User: The target is a GNAT family protein from Leuconostoc falkenbergense: MSICTADWFANLVGKHNRLRETDDILILAIFDKNHNHIGMIDVATLARTNMAWGELGYFIHNQLWRQGFAFEALSALMPYLAGNAGFHRIEAHVALENYASQNLLKKLGFSFETVRKGFMFENNKWTDKAVFYRNLN

The starting nanobody, numbered sequentially: QVQLQESGGGLVQAGGSLRLSCAASGTIFGRYLTGWYRQAPGKQREWVAGITDNGRTQYADFVKGRFTISRDNAKNTVFLQMNSLKPEDTAVYYCNRRELGGAYDEEPWGKGTQVTVSS

In silico complex, binder last:
């Protein structure tokens, strides 16, 4: 799977429509126009009842921090999440010291909501997370 | 930080097979994705395949059914079975593991394992 430009979106939809019913996670690779691997995006369903609630994860593979490409890929993904994937609310849970990701999320229209203390077990300890969210549509 | 060690590379003739291993030390309690990547001299690192903590797999288009990613239930080890190898598969192969559901910095890459496919 790859995300290269807005044109890739039509090819993606047919393969992933079935994932919504099994509490699935969508996993996408990000490539630039020169086919360099930029990173990965994941979107997991948190709840499908009356909340339509998902969790966004990503990493930028390359230390060159090409936020233009990550921003473009994530921006292009939002209509698919609202439409075919049927999400209303997307959250991202970010380490408090990860300022680059927090800034990218703000550029993507996410809002800071709160800090969840001791929220995730990572690297052998319970860690705090900043909660960012975006309501789609 | 989870540490990963790649092994199983070697020299094979075209059409041959190799099985790479990615052994993890340390524990991840959340959802995670383990990926295989490769880098040939003078080229960018490219994604090959991925497997989630619950066994869902994805492959790059160039794999075309030749490679299979799998995991060991008990050992925190992910494998890449490579069949029908071609000279263009020659590269250093790396594995990487990422927690899902968060924004993460790029993890340091290990030394990888060399795969060389002779014609």
């Amino acid at each position: 799977m790859s995300i290269c430009t807005a044109d890739w979106f039509a090819n993606l939809v047919g393969k992933h429509n079935r994932l919504r019913e099994t509490d699935d996670i969508l996993i996408l690779a990000i490539f630039d126009k020169n086919h360099n691997h930029i990173g990965m995006i994941d979107v997991a369903t948190l709840a499908r009842t009356n909340m339509a609630w998902g969790e966004l994860g990503y990493f930028i593979h390359n230390q060159l921090w090409r936020q233009g490409f990550a921003f473009e890929a994530l921006s292009a993904l939002m209509p698919y999440l609202a439409g075919n994937a049927g999400f209303h609310r997307i959250e991202a849970h970010v380490a408090l010291e990860n300022y680059a990701s927090q800034n990218l999320l703000k550029k993507l229209g996410f809002s800071f909501e709160t800090v969840r203390k001791g929220f995730m077990f990572e690297n052998n300890k319970w860690t705090d997370k900043a909660v960012f969210y975006r309501n789609l549509n | 930080q989870v540490q990963l060690q790649e092994s199983g590379g070697g020299l094979v003739q075209a059409g041959g097979s190799l099985r790479l291993s990615c052994a993890a030390s340390g524990t991840i309690f959340g959802r995670y994705l383990t990926g295989w990547y490769r880098q040939a001299p003078g080229k960018q690192r490219e994604w090959v395949a991925g497997i989630t903590d619950n066994g869902r797999t994805q492959y790059a288009d160039f794999v075309k059914g030749r490679f299979t990613i799998s995991r060991d239930n008990a050992k925190n080890t992910v494998f890449l079975q490579m069949n029908s190898l071609k000279p263009e598969d020659t590269a250093v192969y790396y594995c990487n593991r990422r927690e899902l559901g968060g924004a993460y910095d790029e993890e340091p890459w290990g030394k990888g394992t060399q795969v060389t496919v002779s014609s």

Advisor: All structures here are models, so every effect on binding is a prediction.

User: The first mutant is L100R+G101Y, in CDR3. L100 packs on target I25 and D42, and G101's backbone hydrogen-bonds to D42. Which way does predicted affinity move?

Advisor: Downward, in the prediction. No reliable pose emerges, so the cause is uncertain, though two bulkier side chains may crowd this spot. The starting design remains the template, the best so far.

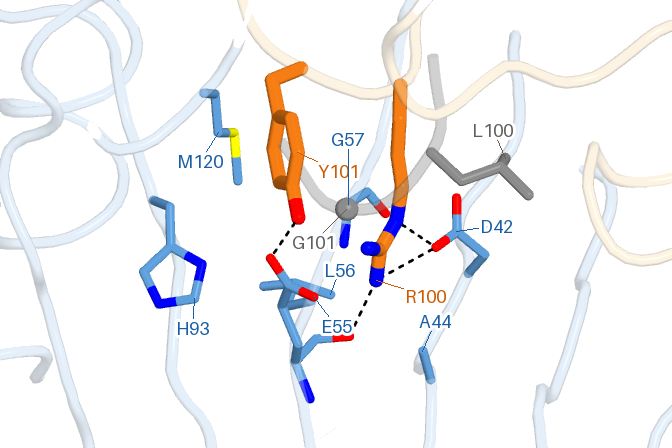
L100R+G101Y near target D42, A44 and E55, with old side chains gray, new ones orange and target residues blue. Here and below, any dashes link polar atoms that lie close in one sampled model; the text goes by what most predictions agree on, which may be fewer bonds.

User: In CDR3, R98 rests on target F59, while A103 packs on target Y58 and hydrogen-bonds through its backbone to target N98. Would R98S+A103D improve on the template?

Advisor: No, it is a predicted setback, without a trustworthy pose. Lost arginine packing or a poorly accommodated aspartate could be responsible.

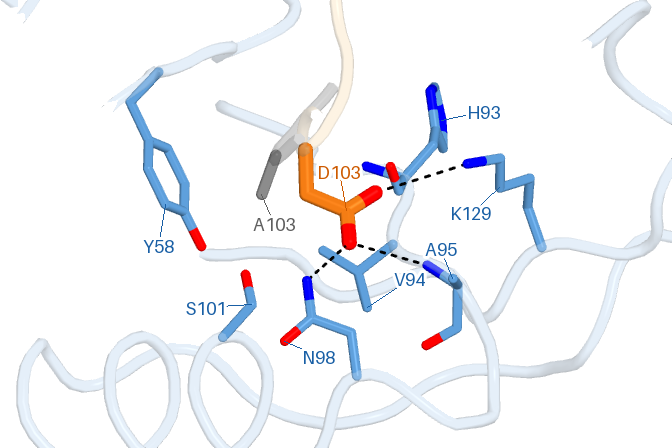
A103D near target Y58, H93 and N98.

User: F29 in CDR1 packs on target F121, and E99 in CDR3 sits near the like-charged target E122. Is F29W+E99D expected to be stickier?

Advisor: No, predicted binding is about the same. The larger W29 also reaches target W126, but D99 still puts acid beside acid. Neither edit is kept.

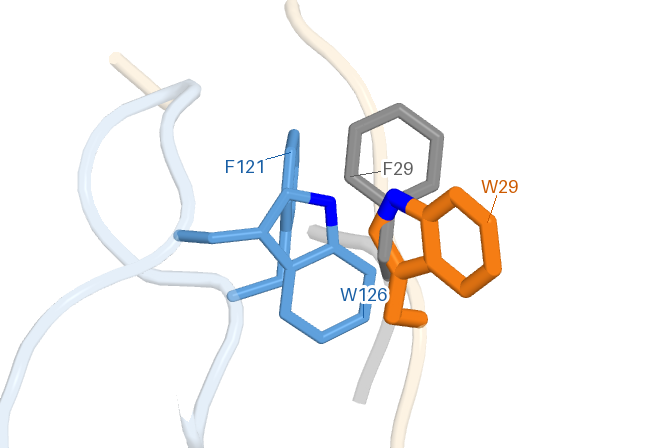
F29W beside target F121 and W126.

User: L33 in CDR1 packs on target M40, and E106 in CDR3 grazes target N62. Does L33I+E106P reduce computed affinity?

Advisor: No, predicted affinity holds, and the template stays. I33 only brushes target I27 and M40, and P106 has no steady partner. Binder Y104 gains packing on target Y58, perhaps offsetting small losses.

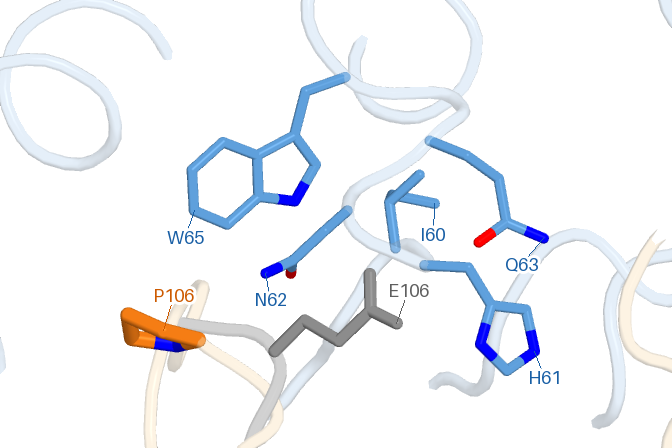
E106P near target H61, N62 and Q63.

User: Q58 in CDR2 skims target I27, and E107 in CDR3 has no lasting contact. Does modelled binding survive Q58V+E107L intact?

Advisor: Yes, and it is predicted to improve, making this the template. V58 lightly touches target K15 and I27, and L107 packs on target F59. In the binder framework, Y37 also gains F59, and W47 gains target A29 and M40. Better burial of nonpolar surface probably helps, though neither edit is isolated.

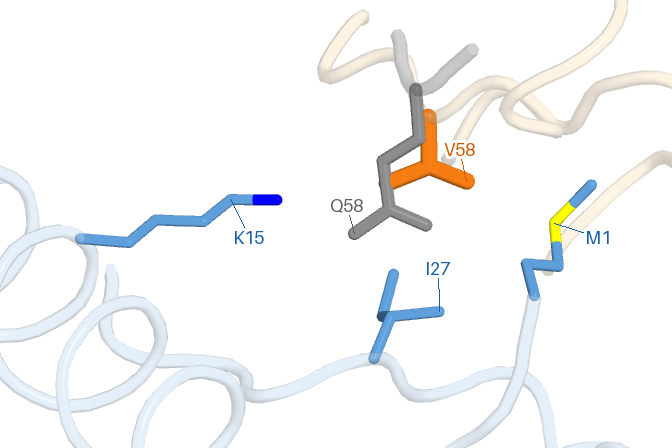
Q58V near target K15 and I27.

User: Next is N54R+Y104T. N54 in CDR2 has no steady partner. Y104 in CDR3 pairs backbones with target Y58 and hydrogen-bonds to target E122. Where does predicted affinity go?

Advisor: Nowhere, as modelled, so neither is kept. T104 retains the backbone pairing but loses the E122 bond. Binder R54 and R56 gain contact with target D23, while binder Y37 leaves target F59. Gains and losses may cancel.

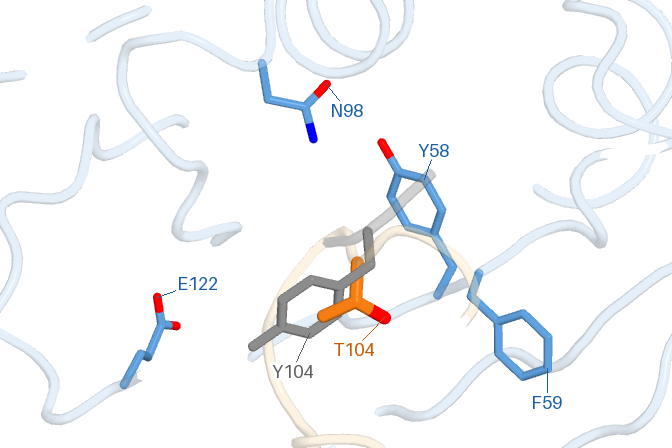
Y104T near target Y58, F59 and E122.

User: R56 in CDR2 packs on target L19 and I25, bonding to I25's backbone. G102 pairs backbones with target Y58. D105 packs on target W65 and hydrogen-bonds to it and target S101. Would R56L+G102S+D105T be a better design?

Advisor: Yes, a predicted improvement, and the new template. L56 merely brushes target I25 and I27, S102 keeps the pairing, and T105 keeps only the W65 packing. Binder G101 and A103 gain backbone hydrogen bonds to target H93, so a better-seated CDR3 may be the reason.

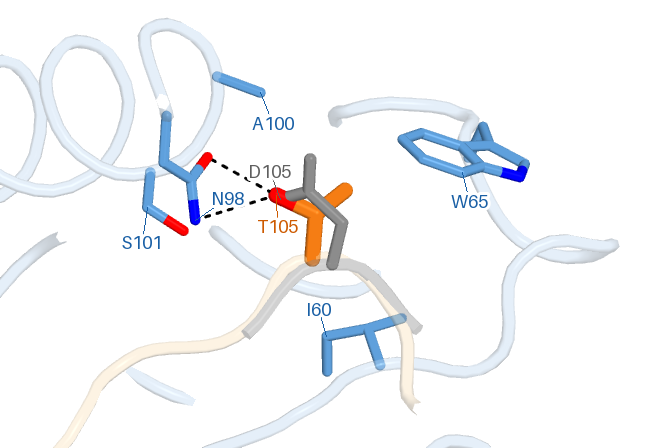
D105T near target W65, N98 and S101.

User: Y59 in CDR2 grazes target L19, G101's backbone bonds to target D42 and H93, and T105 packs on target W65. Is Y59I+G101Y+T105D predicted to bind more tightly?

Advisor: No, it is predicted to bind far less tightly, so it is dropped. I59 has no steady contact. Y101 keeps D42 and presses on target A44 and E55 but loses H93, while D105 loses W65. Bulk at 101 may unseat the loop, though the other edits could share the blame.

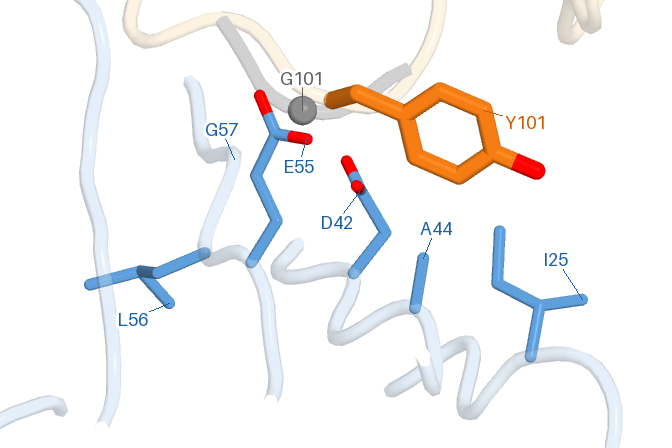
G101Y near target D42, A44 and E55.

User: G26 in CDR1 just reaches target N124, and E106 now packs on target N62. Does G26T+E106S weaken modelled binding?

Advisor: No, the prediction stays level, and the template stands. T26 still only grazes N124, and S106 loses steady contact. As with proline earlier, the glutamate side chain at 106 seems dispensable here.

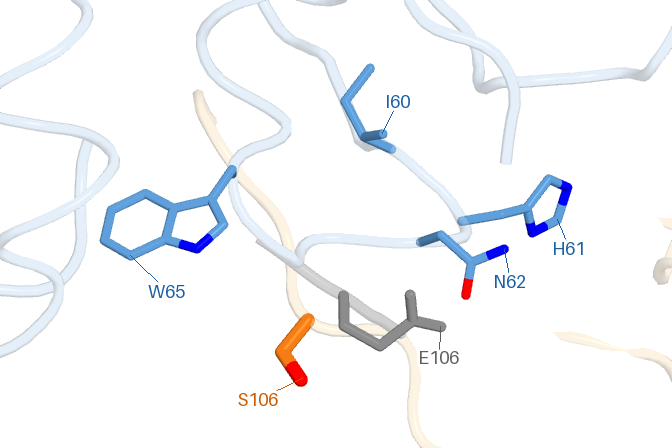
E106S near target H61 and N62.

User: E99 lies against target E122. Y104 hydrogen-bonds to E122, packs on target F59 and pairs backbones with target Y58. Does computed binding withstand E99V+Y104T?

Advisor: Yes, it is predicted to strengthen, and both edits enter the template. V99 packs on target M120 and E122, and T104 keeps Y58 and F59. Binder S102 and A103 gain hydrogen bonds to target K129 and S101 respectively, though two other loop bonds disappear. Removing an acid beside E122 plausibly helps, since the earlier mutant with D99 kept the charge and gained nothing. Y104T also appeared in a neutral mutant, but different backgrounds leave the credit unsettled.

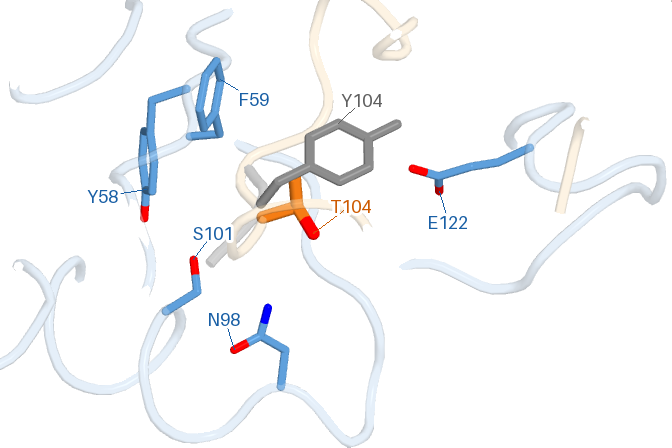
Y104T near target Y58, F59 and N98.

User: L33 now packs on target I27, which T52 in CDR2 barely reaches. Which direction does predicted affinity take with L33I+T52R?

Advisor: Computed affinity stays put, as does the template. I33 packs on target M40. R52 forms a salt bridge with target D23 and packs on target L19, bonding to its backbone, while binder W47 trades target A29 for H16. The contacts don't explain why these additions bring no gain.

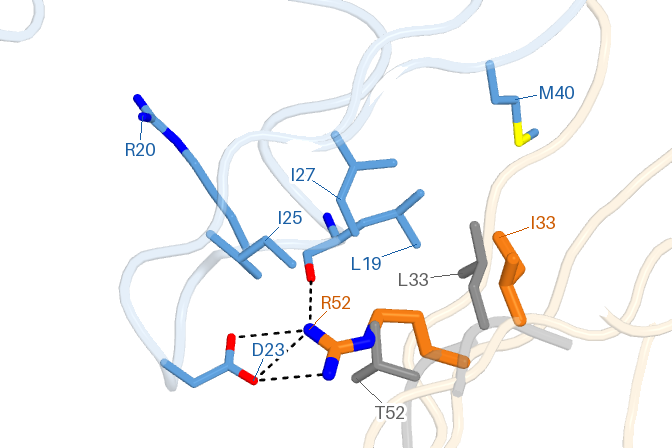
T52R and L33I near target L19, D23, I27 and M40.

User: L56 rests on target L19, and V58 skims target I27. Would switching to L56I+V58I help?

Advisor: No, the predicted change is lateral, so it isn't adopted. I56 keeps L19, and I58 packs more fully on I27. These positions seem to tolerate similar aliphatic side chains.

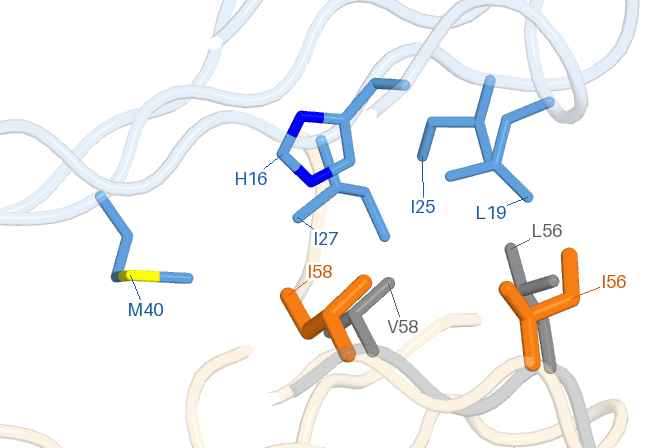
V58I and L56I near target L19, I25 and I27.

User: N54 grazes target D24. S102 pairs backbones with target Y58 and hydrogen-bonds to target E122 and K129. Is N54D+S102E expected to be stickier?

Advisor: Yes, it is predicted to be stickier, and it becomes the template. D54 packs on target H16 and forms a salt bridge with target R18. E102 keeps the pairing and bridges to K129, despite the nearby negative E122. Binder W47 and V58 gain target V13, and binder E106 pairs backbones with target I60. Matching two positive charges probably contributes, but the edits' shares are unknown.

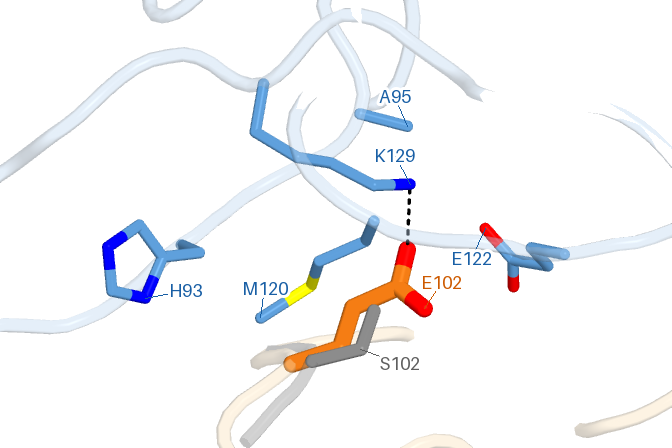
S102E near target E122 and K129.

User: L56 now packs on target G14 and H16, L100 on target I25 and D42, and L107 brushes target F59. Does L56P+L100V+L107N reduce computed affinity?

Advisor: Yes, it lowers predicted affinity and is discarded. P56 only grazes target L19 and D24, the shorter V100 loses D42, and N107 has no steady contact. The target V13 packing and I60 pairing vanish, and binder D54 ends up near the like-charged D24. Proline may reshape CDR2 while the other edits loosen CDR3.

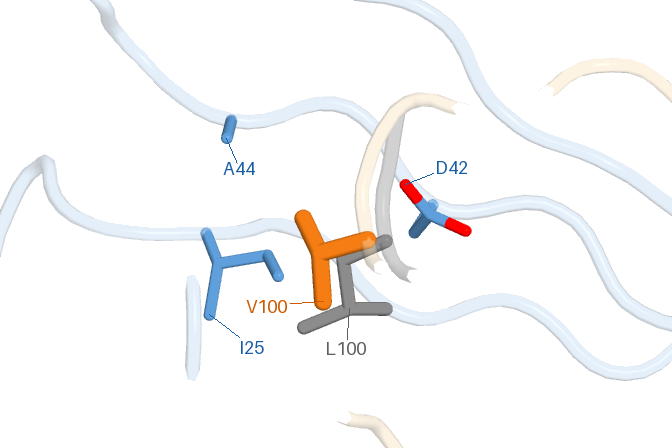
L100V near target I25 and D42.

User: F29 packs on target F121 and W126. R98 forms a salt bridge with target D42 and packs on target Y58 and F59. Does predicted binding come through F29E+R98Y intact?

Advisor: No, it weakens in the model, so the template is unchanged. E29 keeps only F121, and neighbouring binder T27 loses its hold on target F121 and N124. Y98 packs on target M40 and F59 but cannot form the salt bridge. A charge on an aromatic patch and a lost ion pair could both contribute to the predicted drop.

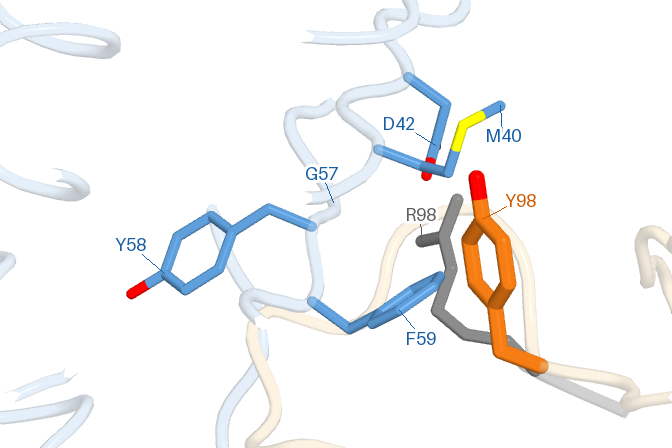
R98Y near target M40, D42, Y58 and F59.

User: L100 packs on target I25 and D42, and G101's backbone bonds to D42. Which way does L100F+G101L move modelled affinity?

Advisor: Sharply downward, by prediction. F100 adds target I27, and L101 keeps its bond while pressing on target A44 and E55. Yet the binder loses its target V13 packing and T27's bond to target N124. Extra bulk here may shift the whole nanobody.

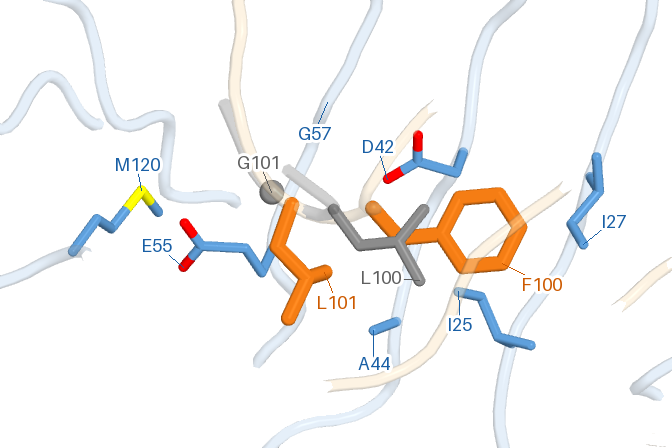
G101L and L100F near target I25, I27, D42, A44 and E55.

User: Which design is best overall?

Advisor: The template carrying N54D+R56L+Q58V+E99V+G102E+Y104T+D105T+E107L. It has a confidently modelled interface and is predicted to bind far better than the start: QVQLQESGGGLVQAGGSLRLSCAASGTIFGRYLTGWYRQAPGKQREWVAGITDDGLTVYADFVKGRFTISRDNAKNTVFLQMNSLKPEDTAVYYCNRRVLGEATTELPWGKGTQVTVSS

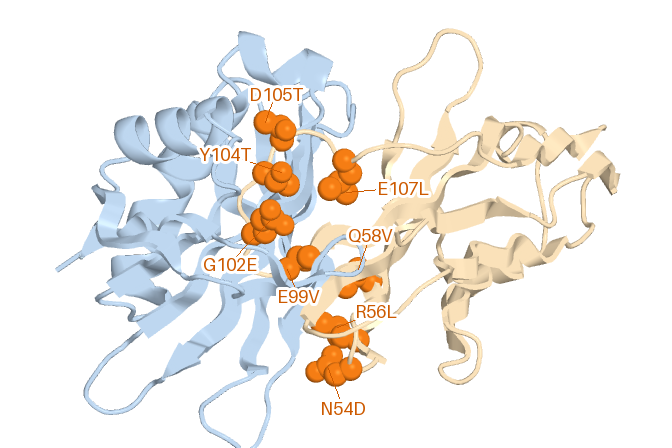
The final complex, with the target pale blue, the binder pale orange and side chains that differ from the start as orange spheres.

User: What does this target want from a binder?

Advisor: The predictions favor a CDR3 whose backbone bonds to target D42, Y58, I60 and H93. Along that loop, they favor arginine at 98 for target D42 and F59, uncharged valine at 99 beside target E122, leucine at 100 against target I25, and glycine at 101. Glutamate at 102 suits target K129, alanine at 103 fits against Y58, and threonines at 104 and 105 rest on target F59 and W65.

Elsewhere, they favor an aromatic at binder position 29 for target F121 and W126, aspartate at 54 for target R18, and aliphatic residues at 56 and 58. Framework Y37 and W47 add nonpolar packing.

Above all, they disfavor bulk at 101. Every mutant changing binder R98, L100 or G101 is predicted to bind worse, as are those with glutamate at 29 or proline at 56, although each of these edits comes with others.